# Tuning an antibody Fv against a Bradyrhizobium ricin B lectin domain

The surface this Fv covered on the Bradyrhizobium ricin B lectin domain-containing protein took in a loop, the short helix after it and parts of nearby strands, mixing arginines and histidines with hydrophobic side chains.

Target: MGSYIIKYKANEDFVIGVHDQAVGAPIVLRKRHAALRYIVWDIDLAAGSIRLHASDRLALAPSGNAIREARLYLQFYDAANPNQQWEFGENPGPIYSLVNRNLCIDNNNSRQQEGNPIWLYPENGTVAQKWQHVPLSGLRATDLEVEVAG

Starting Fv: VH: QVHLVQSGAEVKEPGSSVTVSCKASGGSFRDSVFSWVRQAPGQGLEWMGGIIVIYNIPTSAQRFQGRVTFTADESTTTVYMDLSSLRSDDTAVYYCARSPIIDDEEEQTEHFLGMDSWGQGTLVTVSS VL: EIVMTQSPATLSLSSGERATLSCRASRSVYSYLAWYQQKPGQAPRLLIYDASNRATGFSARFAGSGSGTEFTLTISSLQSEDSAIYYCQQYDILDPWTFGQGTKVEIK

The predicted pose of the binder on its target:
Amino acid sequence: MGSYIIKYKANEDFVIGVHDQAVGAPIVLRKRHAALRYIVWDIDLAAGSIRLHASDRLALAPSGNAIREARLYLQFYDAANPNQQWEFGENPGPIYSLVNRNLCIDNNNSRQQEGNPIWLYPENGTVAQKWQHVPLSGLRATDLEVEVAG
Amino acid sequence: QVHLVQSGAEVKEPGSSVTVSCKASGGSFRDSVFSWVRQAPGQGLEWMGGIIVIYNIPTSAQRFQGRVTFTADESTTTVYMDLSSLRSDDTAVYYCARSPIIDDEEEQTEHFLGMDSWGQGTLVTVSS
Amino acid sequence: EIVMTQSPATLSLSSGERATLSCRASRSVYSYLAWYQQKPGQAPRLLIYDASNRATGFSARFAGSGSGTEFTLTISSLQSEDSAIYYCQQYDILDPWTFGQGTKVEIK
Repeated sequence: MGSYIIKYKANEDFVIGVHDQAVGAPIVLRKRHAALRYIVWDIDLAAGSIRLHASDRLALAPSGNAIREARLYLQFYDAANPNQQWEFGENPGPIYSLVNRNLCIDNNNSRQQEGNPIWLYPENGTVAQKWQHVPLSGLRATDLEVEVAG
Repeated sequence: QVHLVQSGAEVKEPGSSVTVSCKASGGSFRDSVFSWVRQAPGQGLEWMGGIIVIYNIPTSAQRFQGRVTFTADESTTTVYMDLSSLRSDDTAVYYCARSPIIDDEEEQTEHFLGMDSWGQGTLVTVSS
Repeated sequence: EIVMTQSPATLSLSSGERATLSCRASRSVYSYLAWYQQKPGQAPRLLIYDASNRATGFSARFAGSGSGTEFTLTISSLQSEDSAIYYCQQYDILDPWTFGQGTKVEIK
């Protein structure tokens, strides 16, 4: 597990973040100069969890089932909740809902603006679904050993 | 004003490890990035990495990943650099340096400034 | 990694002359750029931060300018105590921080 910024590949001035460190806070596009407490994520590739570093009891998830066009929010972390489990594809690339692999994290309408909603959408190959997770710690996601690289 | 006092000079064998400490006083320890910057004899400055204290996030330059560790102890306001697998080209003066973090709660931004405080430096000599 | 390139390597001038030091970043660092002065046997001292803000304890003779990829440090009237090596350094939060290789300023 390591700490990451999740960059929007189409425009690296934007990253995945929040405006509030509370349950129910919407997941949105943030400009890269936002304070780190709003944009740094602890990613556990084995468990598939994405948790806010500044409040690691909060996870990136839909508020209910992982369905088409569901918006993403901070939710209380529950390791047993399949809606909080994600599969990282290529880097950069899509981040898939593990429980509904047809859906991935998507920048709503591809708008490149502060506060734009982040939601679940069918994989469509567009730039709205291309994310690059960049490590801040000395352990990168691509350097995770046995489970990923073998 | 933040004052940084480093541990004393070290003479090391190749393949060993070194720990350099840096005690901070006179300012906000938590609202700081502490960096480690080294300078080999007659050479320029090289940023090795550091730690963002409030978030406990260590960062390192890619060339040092895997053999350097940065830690902070808030109770003693001390930061540490641990460098392993030493070799002769690690002979250098190692500086700790502090950068303030300026937070703007209304704009939800953080602004990192230059390294405004420097320790006295610690000479680490790795025998050839 | 963002490469910082300084020029010239050495600047040899007479007392009272204007010194102009250049620093170029391999990609935009916005205004997250500092300049440091280092004299022999001493730790570096912060001289300029955020490209143009002078640190406490330095004369108004020192001025920083630039943004993005191109930055300049100017010493308007060079004095003997300004003989030192000057380093630029970028500190963009989302990248490893890097120093330029330094410019040595000498008084003839």

All structures and outcomes here were predicted by computer, and none was measured. Numbering runs sequentially along each chain. Binder residues are marked VH or VL, and the rest belong to the target. Each step was compared with the parent, the best design up to that point.

## 1. VH Phe112 to Leu, VL Tyr30 to Leu

VH Phe112 grazed target Leu36, and VL Tyr30, in CDR-L1, hydrogen-bonded to Asp13. Replacing both with leucine probably made no difference to predicted binding, and the parent stayed. VH Leu112 found no lasting contact, while VL Leu30 only brushed Arg32 and His33, so the Asp13 bond looked dispensable.

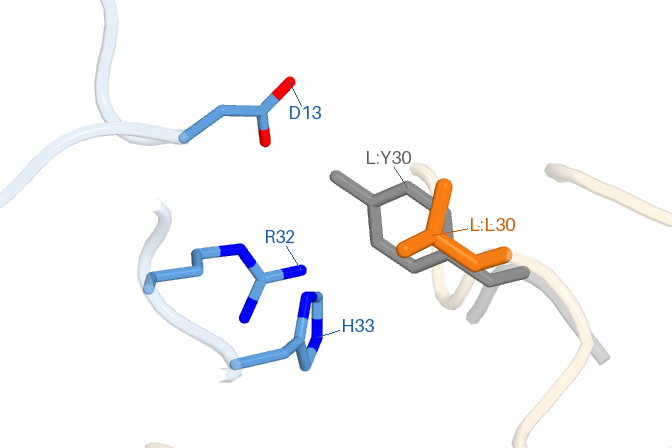
VL Tyr30 to Leu, with the old side chain gray, the new one orange, and target Asp13, Arg32 and His33 blue. Each close-up shows one of several predicted models, with close polar atoms joined by dashes; the description keeps to bonds found in a majority of the models.

## 2. VH Ile57 to Arg, VH Glu110 to Asn

VH Ile57, in CDR-H2, rested against target His53 and Leu136. VH Glu110, in CDR-H3, lay on Ala35, hydrogen-bonded to the Leu36 backbone and salt-bridged Arg37. These replacements made for a far worse predicted binder and were dropped. No reliable pose emerged, though adding positive charge and removing an acid near Arg37 plausibly hurt.

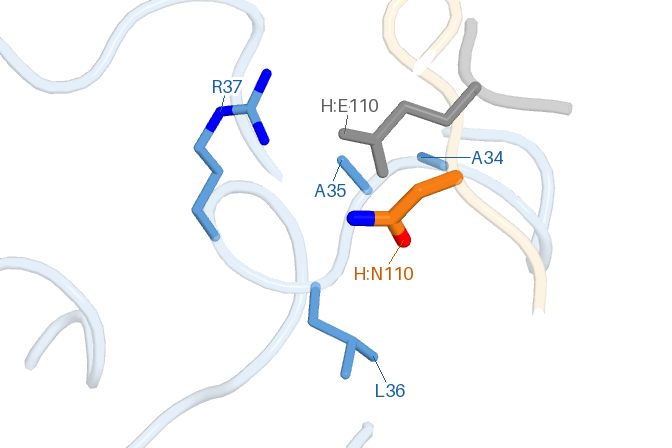
VH Glu110 to Asn, with target Ala34, Ala35, Leu36 and Arg37.

## 3. VH Glu105 to Ile, VH Glu110 to Ala

VH Glu105 only skimmed target Arg37, the salt-bridge partner of VH Glu110. With both acids replaced, predicted binding went down sharply. VH Ala110 kept the Ala35 contact and made a backbone bond to His33, but a methyl group cannot pair with arginine, which likely mattered.

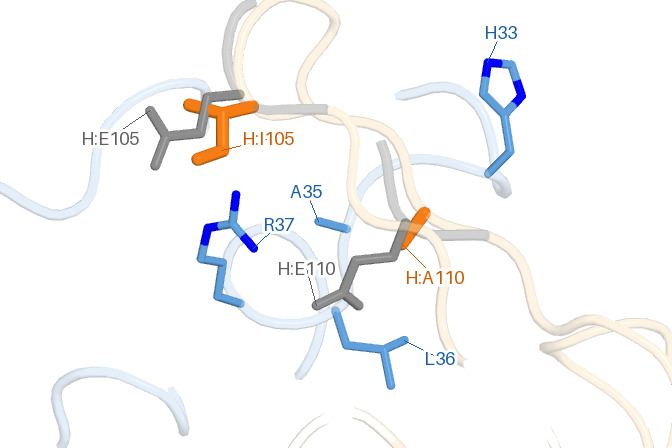
VH Glu110 to Ala and VH Glu105 to Ile, with target His33, Ala35, Leu36 and Arg37.

## 4. VH Thr109 to Gln, VH Glu110 to Ala

In the unchanged parent, VH Thr109 leaned on target His33 while VH Glu110 held Ala35 through Arg37. This variant showed a large loss in predicted affinity and could not be placed with confidence. The alanine shared with step 3 was the natural suspect, although it was never tested alone.

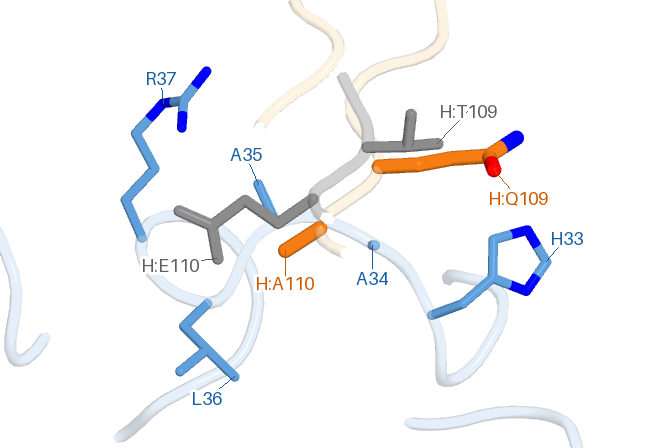
VH Glu110 to Ala and VH Thr109 to Gln, with target His33 through Arg37.

## 5. VH Gln108 to Asp, VL Asp92 to Trp

VH Gln108 hydrogen-bonded to target Arg30 and the His19 and Ala35 backbones, and lay against Tyr38. VL Asp92, in CDR-L3, salt-bridged Arg32. Following these replacements, the Fv was predicted to bind far more weakly. Its pose was uncertain, but aspartate may be too short for the glutamine's network, and tryptophan cannot form a salt bridge.

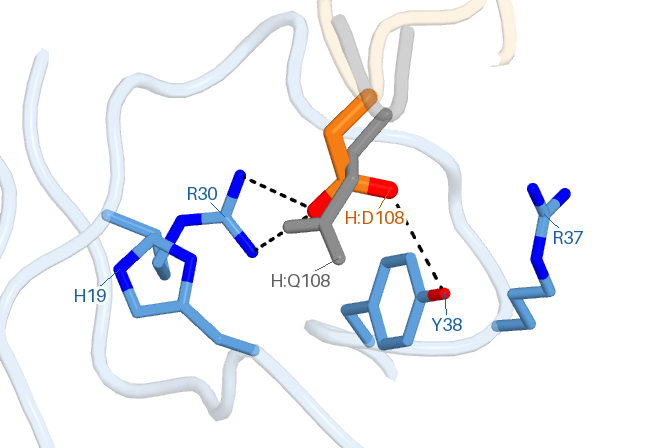
VH Gln108 to Asp, with target His19, Arg30, Arg37 and Tyr38.

## 6. VH Thr59 to Ile, VL Tyr30 to Phe

VH Thr59 just reached target Leu136, and VL Tyr30 bonded to Asp13. The replacements probably left modelled binding unchanged and were not kept. VH Ile59 settled against Leu136, while VL Phe30, lacking the hydroxyl, lost the Asp13 bond. Either both effects were small or they cancelled.

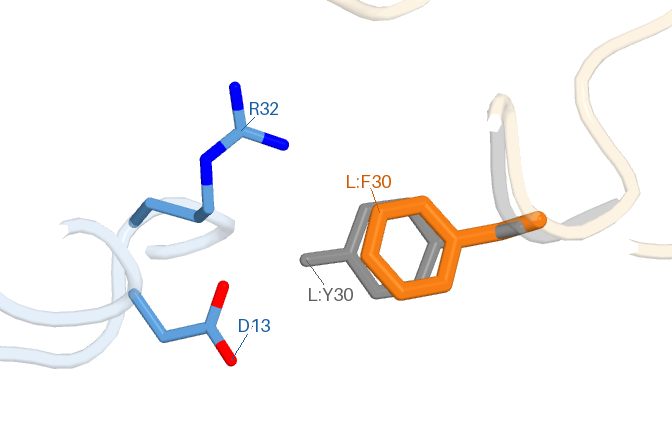
VL Tyr30 to Phe, with target Asp13 and Arg32.

## 7. VH Asp103 to Leu, VL Ile93 to Ser

VH Asp103, in CDR-H3, paired with target Arg37, and VL Ile93 covered Leu36. Leucine and serine here made for a worse computed binder. VL Ser93 bonded to Arg32 through its backbone, but the pose shifted, and Arg37 lost its bridges to both VH Asp103 and VH Glu110. Lost charge pairing and lost hydrophobic cover could each have contributed.

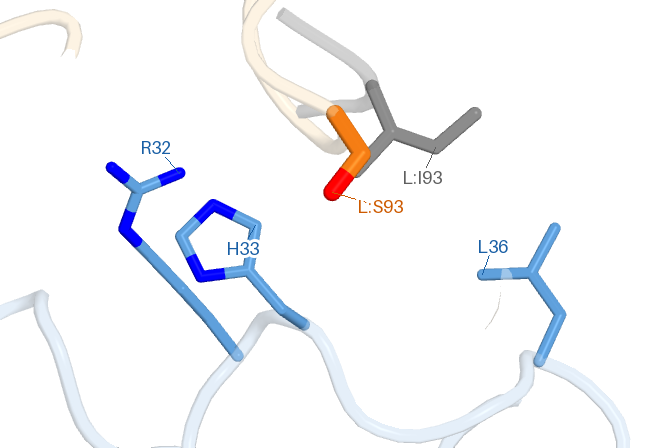
VL Ile93 to Ser, with target Arg32, His33 and Leu36.

## 8. VH Tyr55 to Asn, VH Ile57 to Thr

VH Tyr55, in CDR-H2, lay across target Leu36 and Arg37 and hydrogen-bonded to the latter, while VH Ile57 met His53 and Leu136. With both shortened, predicted binding fell steeply. The Fv moved, bringing both new residues to Thr142 and VH Asn55 to Asp143 as well. These contacts apparently could not repay the lost grip on Leu36 and Arg37.

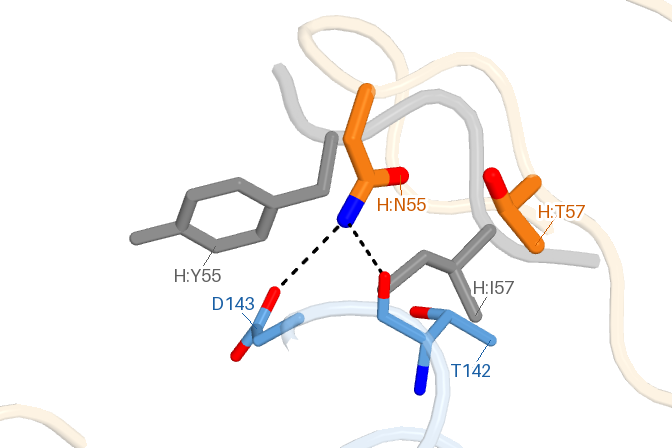
VH Tyr55 to Asn and VH Ile57 to Thr, with the old binder overlaid on the new pose beside target Thr142 and Asp143.

## 9. VH Glu105 to Tyr, VH Glu110 to Gly

VH Glu105 sat at the edge of target Arg37, while VH Glu110 engaged it directly. The result was a large predicted affinity loss. In a shifted pose, VH Gly110 made only a backbone bond to His33, and VH Tyr105 brushed Arg37 and Tyr38. Losing the carboxylate, and perhaps loosening the loop, could explain it.

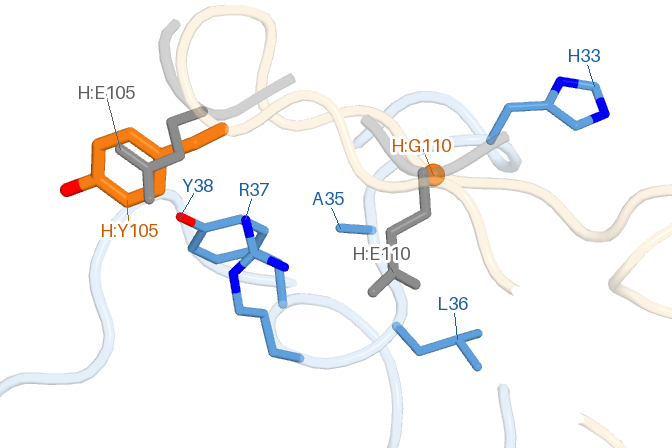
VH Glu110 to Gly and VH Glu105 to Tyr, with target His33 and Ala35 through Tyr38.

## 10. VH Glu105 to Asp, VH Glu110 to Gln

Of these two glutamates, only VH Glu110 bridged to target Arg37. Following the conservative replacements, the Fv was expected to bind more weakly. VH Gln110 kept the Ala35 contact and the Leu36 backbone bond, perhaps why the loss was milder than in the other variants at this position. VH Asp105 picked up an Arg37 bridge, which seemingly did not compensate.

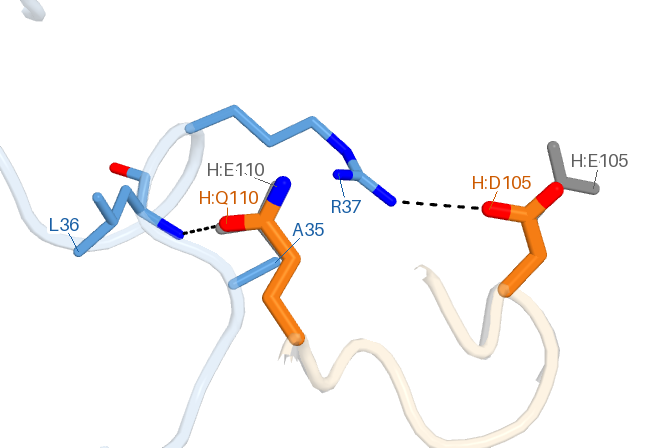
VH Glu110 to Gln and VH Glu105 to Asp, with target Ala35, Leu36 and Arg37.

## 11. VH Tyr55 to Asp, VH Pro58 to Lys

VH Tyr55 contacted target Leu36, Arg37 and His53, and VH Pro58 lightly touched Leu136 through Gly138. This pair probably made no difference to predicted binding, so the starting Fv remained the parent. VH Asp55 still met Leu36 and now salt-bridged Arg37, while the VH Lys58 backbone bonded to Ser137. Charge pairing may have stood in for the ring.

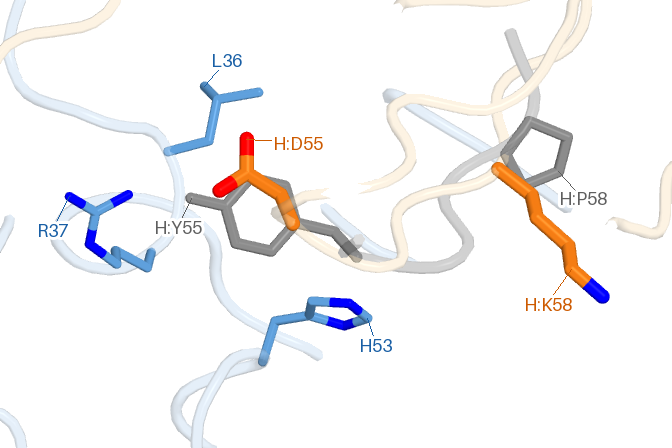
VH Tyr55 to Asp and VH Pro58 to Lys, with target Leu36, Arg37 and His53.

## 12. VH Tyr55 to Ser, VH Glu107 to Val

VH Tyr55 spanned target Leu36 and Arg37, whereas VH Glu107 hardly reached Arg30. The replacements made for a worse predicted binder. VH Ser55 retained only its backbone bond to His53. Together with steps 8 and 11, this suggested that the position needs a side chain that engages Leu36 and Arg37.

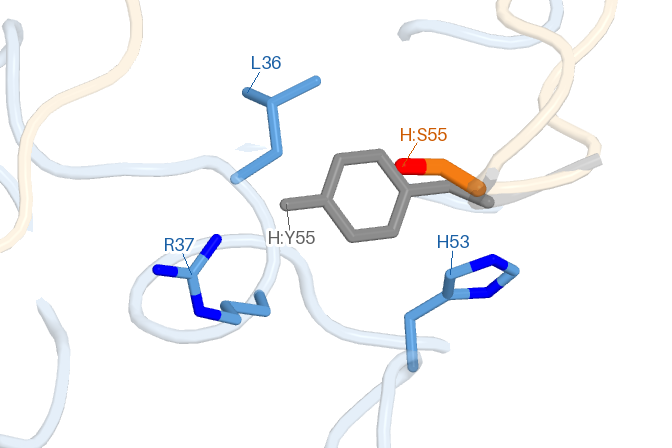
VH Tyr55 to Ser, with target Leu36, Arg37 and His53.

## 13. VH Ile57 to Leu, VL Tyr91 to Asn

VH Ile57 sat against target His53 and Leu136, and VL Tyr91 had no stable target contact. With both replaced, predicted binding went up, and this design became the parent. VH Leu57 additionally reached Val40, and new hydrogen bonds joined VH Ser60 to Leu136, VH Gln108 to Tyr38 and VH Glu110 to His33. Leucine's branching may fit this patch better, but VL Asn91, though off the target, could have helped indirectly.

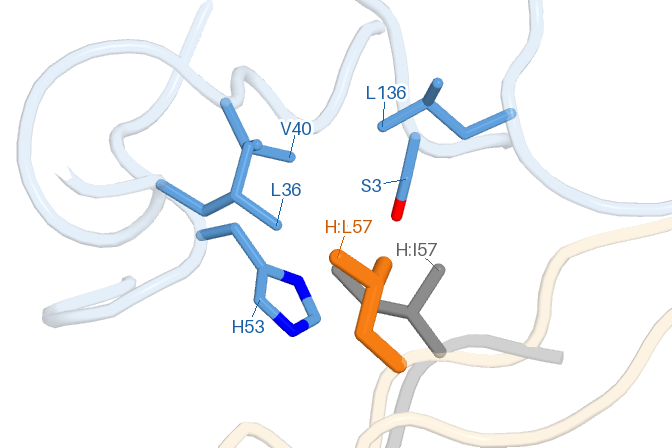
VH Ile57 to Leu, with target Ser3, Leu36, Val40, His53 and Leu136.

## 14. VH His111 to Thr, VL Asp95 to Asn

In the new parent, VL Asp95 salt-bridged target Lys7 and Arg32, and VH His111 made no persistent contact. Following these replacements, the Fv was predicted to bind more strongly, and both were kept. VL Asn95 merely grazed Arg32, VH Thr111 stayed clear of the target, and VH Leu57 lost Val40, while VH Phe112 closed onto Leu36. The contacts do not readily explain the gain.

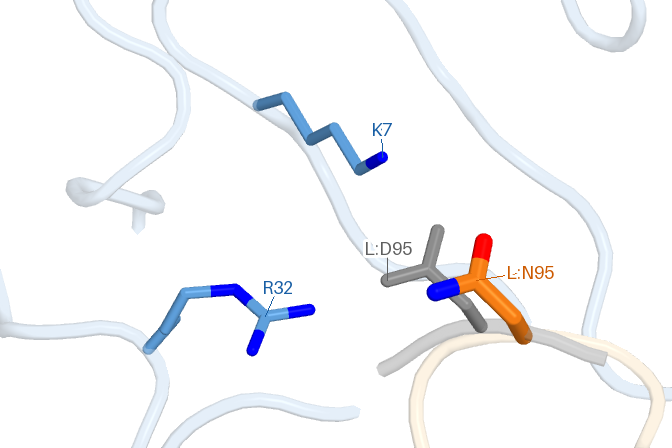
VL Asp95 to Asn, with target Lys7 and Arg32.

## What this target wants

The best design came from step 14 and carried VH Ile57 to Leu, VH His111 to Thr, VL Tyr91 to Asn and VL Asp95 to Asn. It was predicted to bind better than the start, with a confidently modelled interface.

Final Fv: VH: QVHLVQSGAEVKEPGSSVTVSCKASGGSFRDSVFSWVRQAPGQGLEWMGGIIVIYNLPTSAQRFQGRVTFTADESTTTVYMDLSSLRSDDTAVYYCARSPIIDDEEEQTETFLGMDSWGQGTLVTVSS VL: EIVMTQSPATLSLSSGERATLSCRASRSVYSYLAWYQQKPGQAPRLLIYDASNRATGFSARFAGSGSGTEFTLTISSLQSEDSAIYYCQQNDILNPWTFGQGTKVEIK

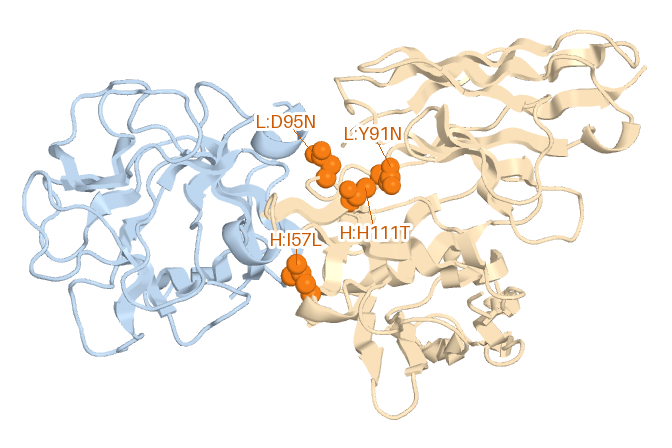
The whole final complex, with the target pale blue, the binder pale orange and the side chains that differ from the start as orange spheres.

The predictions favor a binder built around target Leu36 and Arg37. The strongest case is for glutamate at VH 110, which reaches both the Leu36 backbone and the arginine, supported by aspartate at VH 103. VH 55 suits a side chain that engages both target residues, as tyrosine and aspartate did. Hydrophobic side chains are favored at VH 57, beside His53, and at VL 93, over Leu36. VH Gln108 and VL Asp92 look worth keeping for their polar contacts with Arg30 and Arg32, whereas VL 30 appears tolerant.

The predictions argue against removing the acids paired with Arg37, or putting small, neutral polar residues at VH 55, VH 57 or VL 93. Not every salt bridge needs saving, as VL 95 suggested. Because the replacements always came in pairs, each of these single-position preferences remains an inference.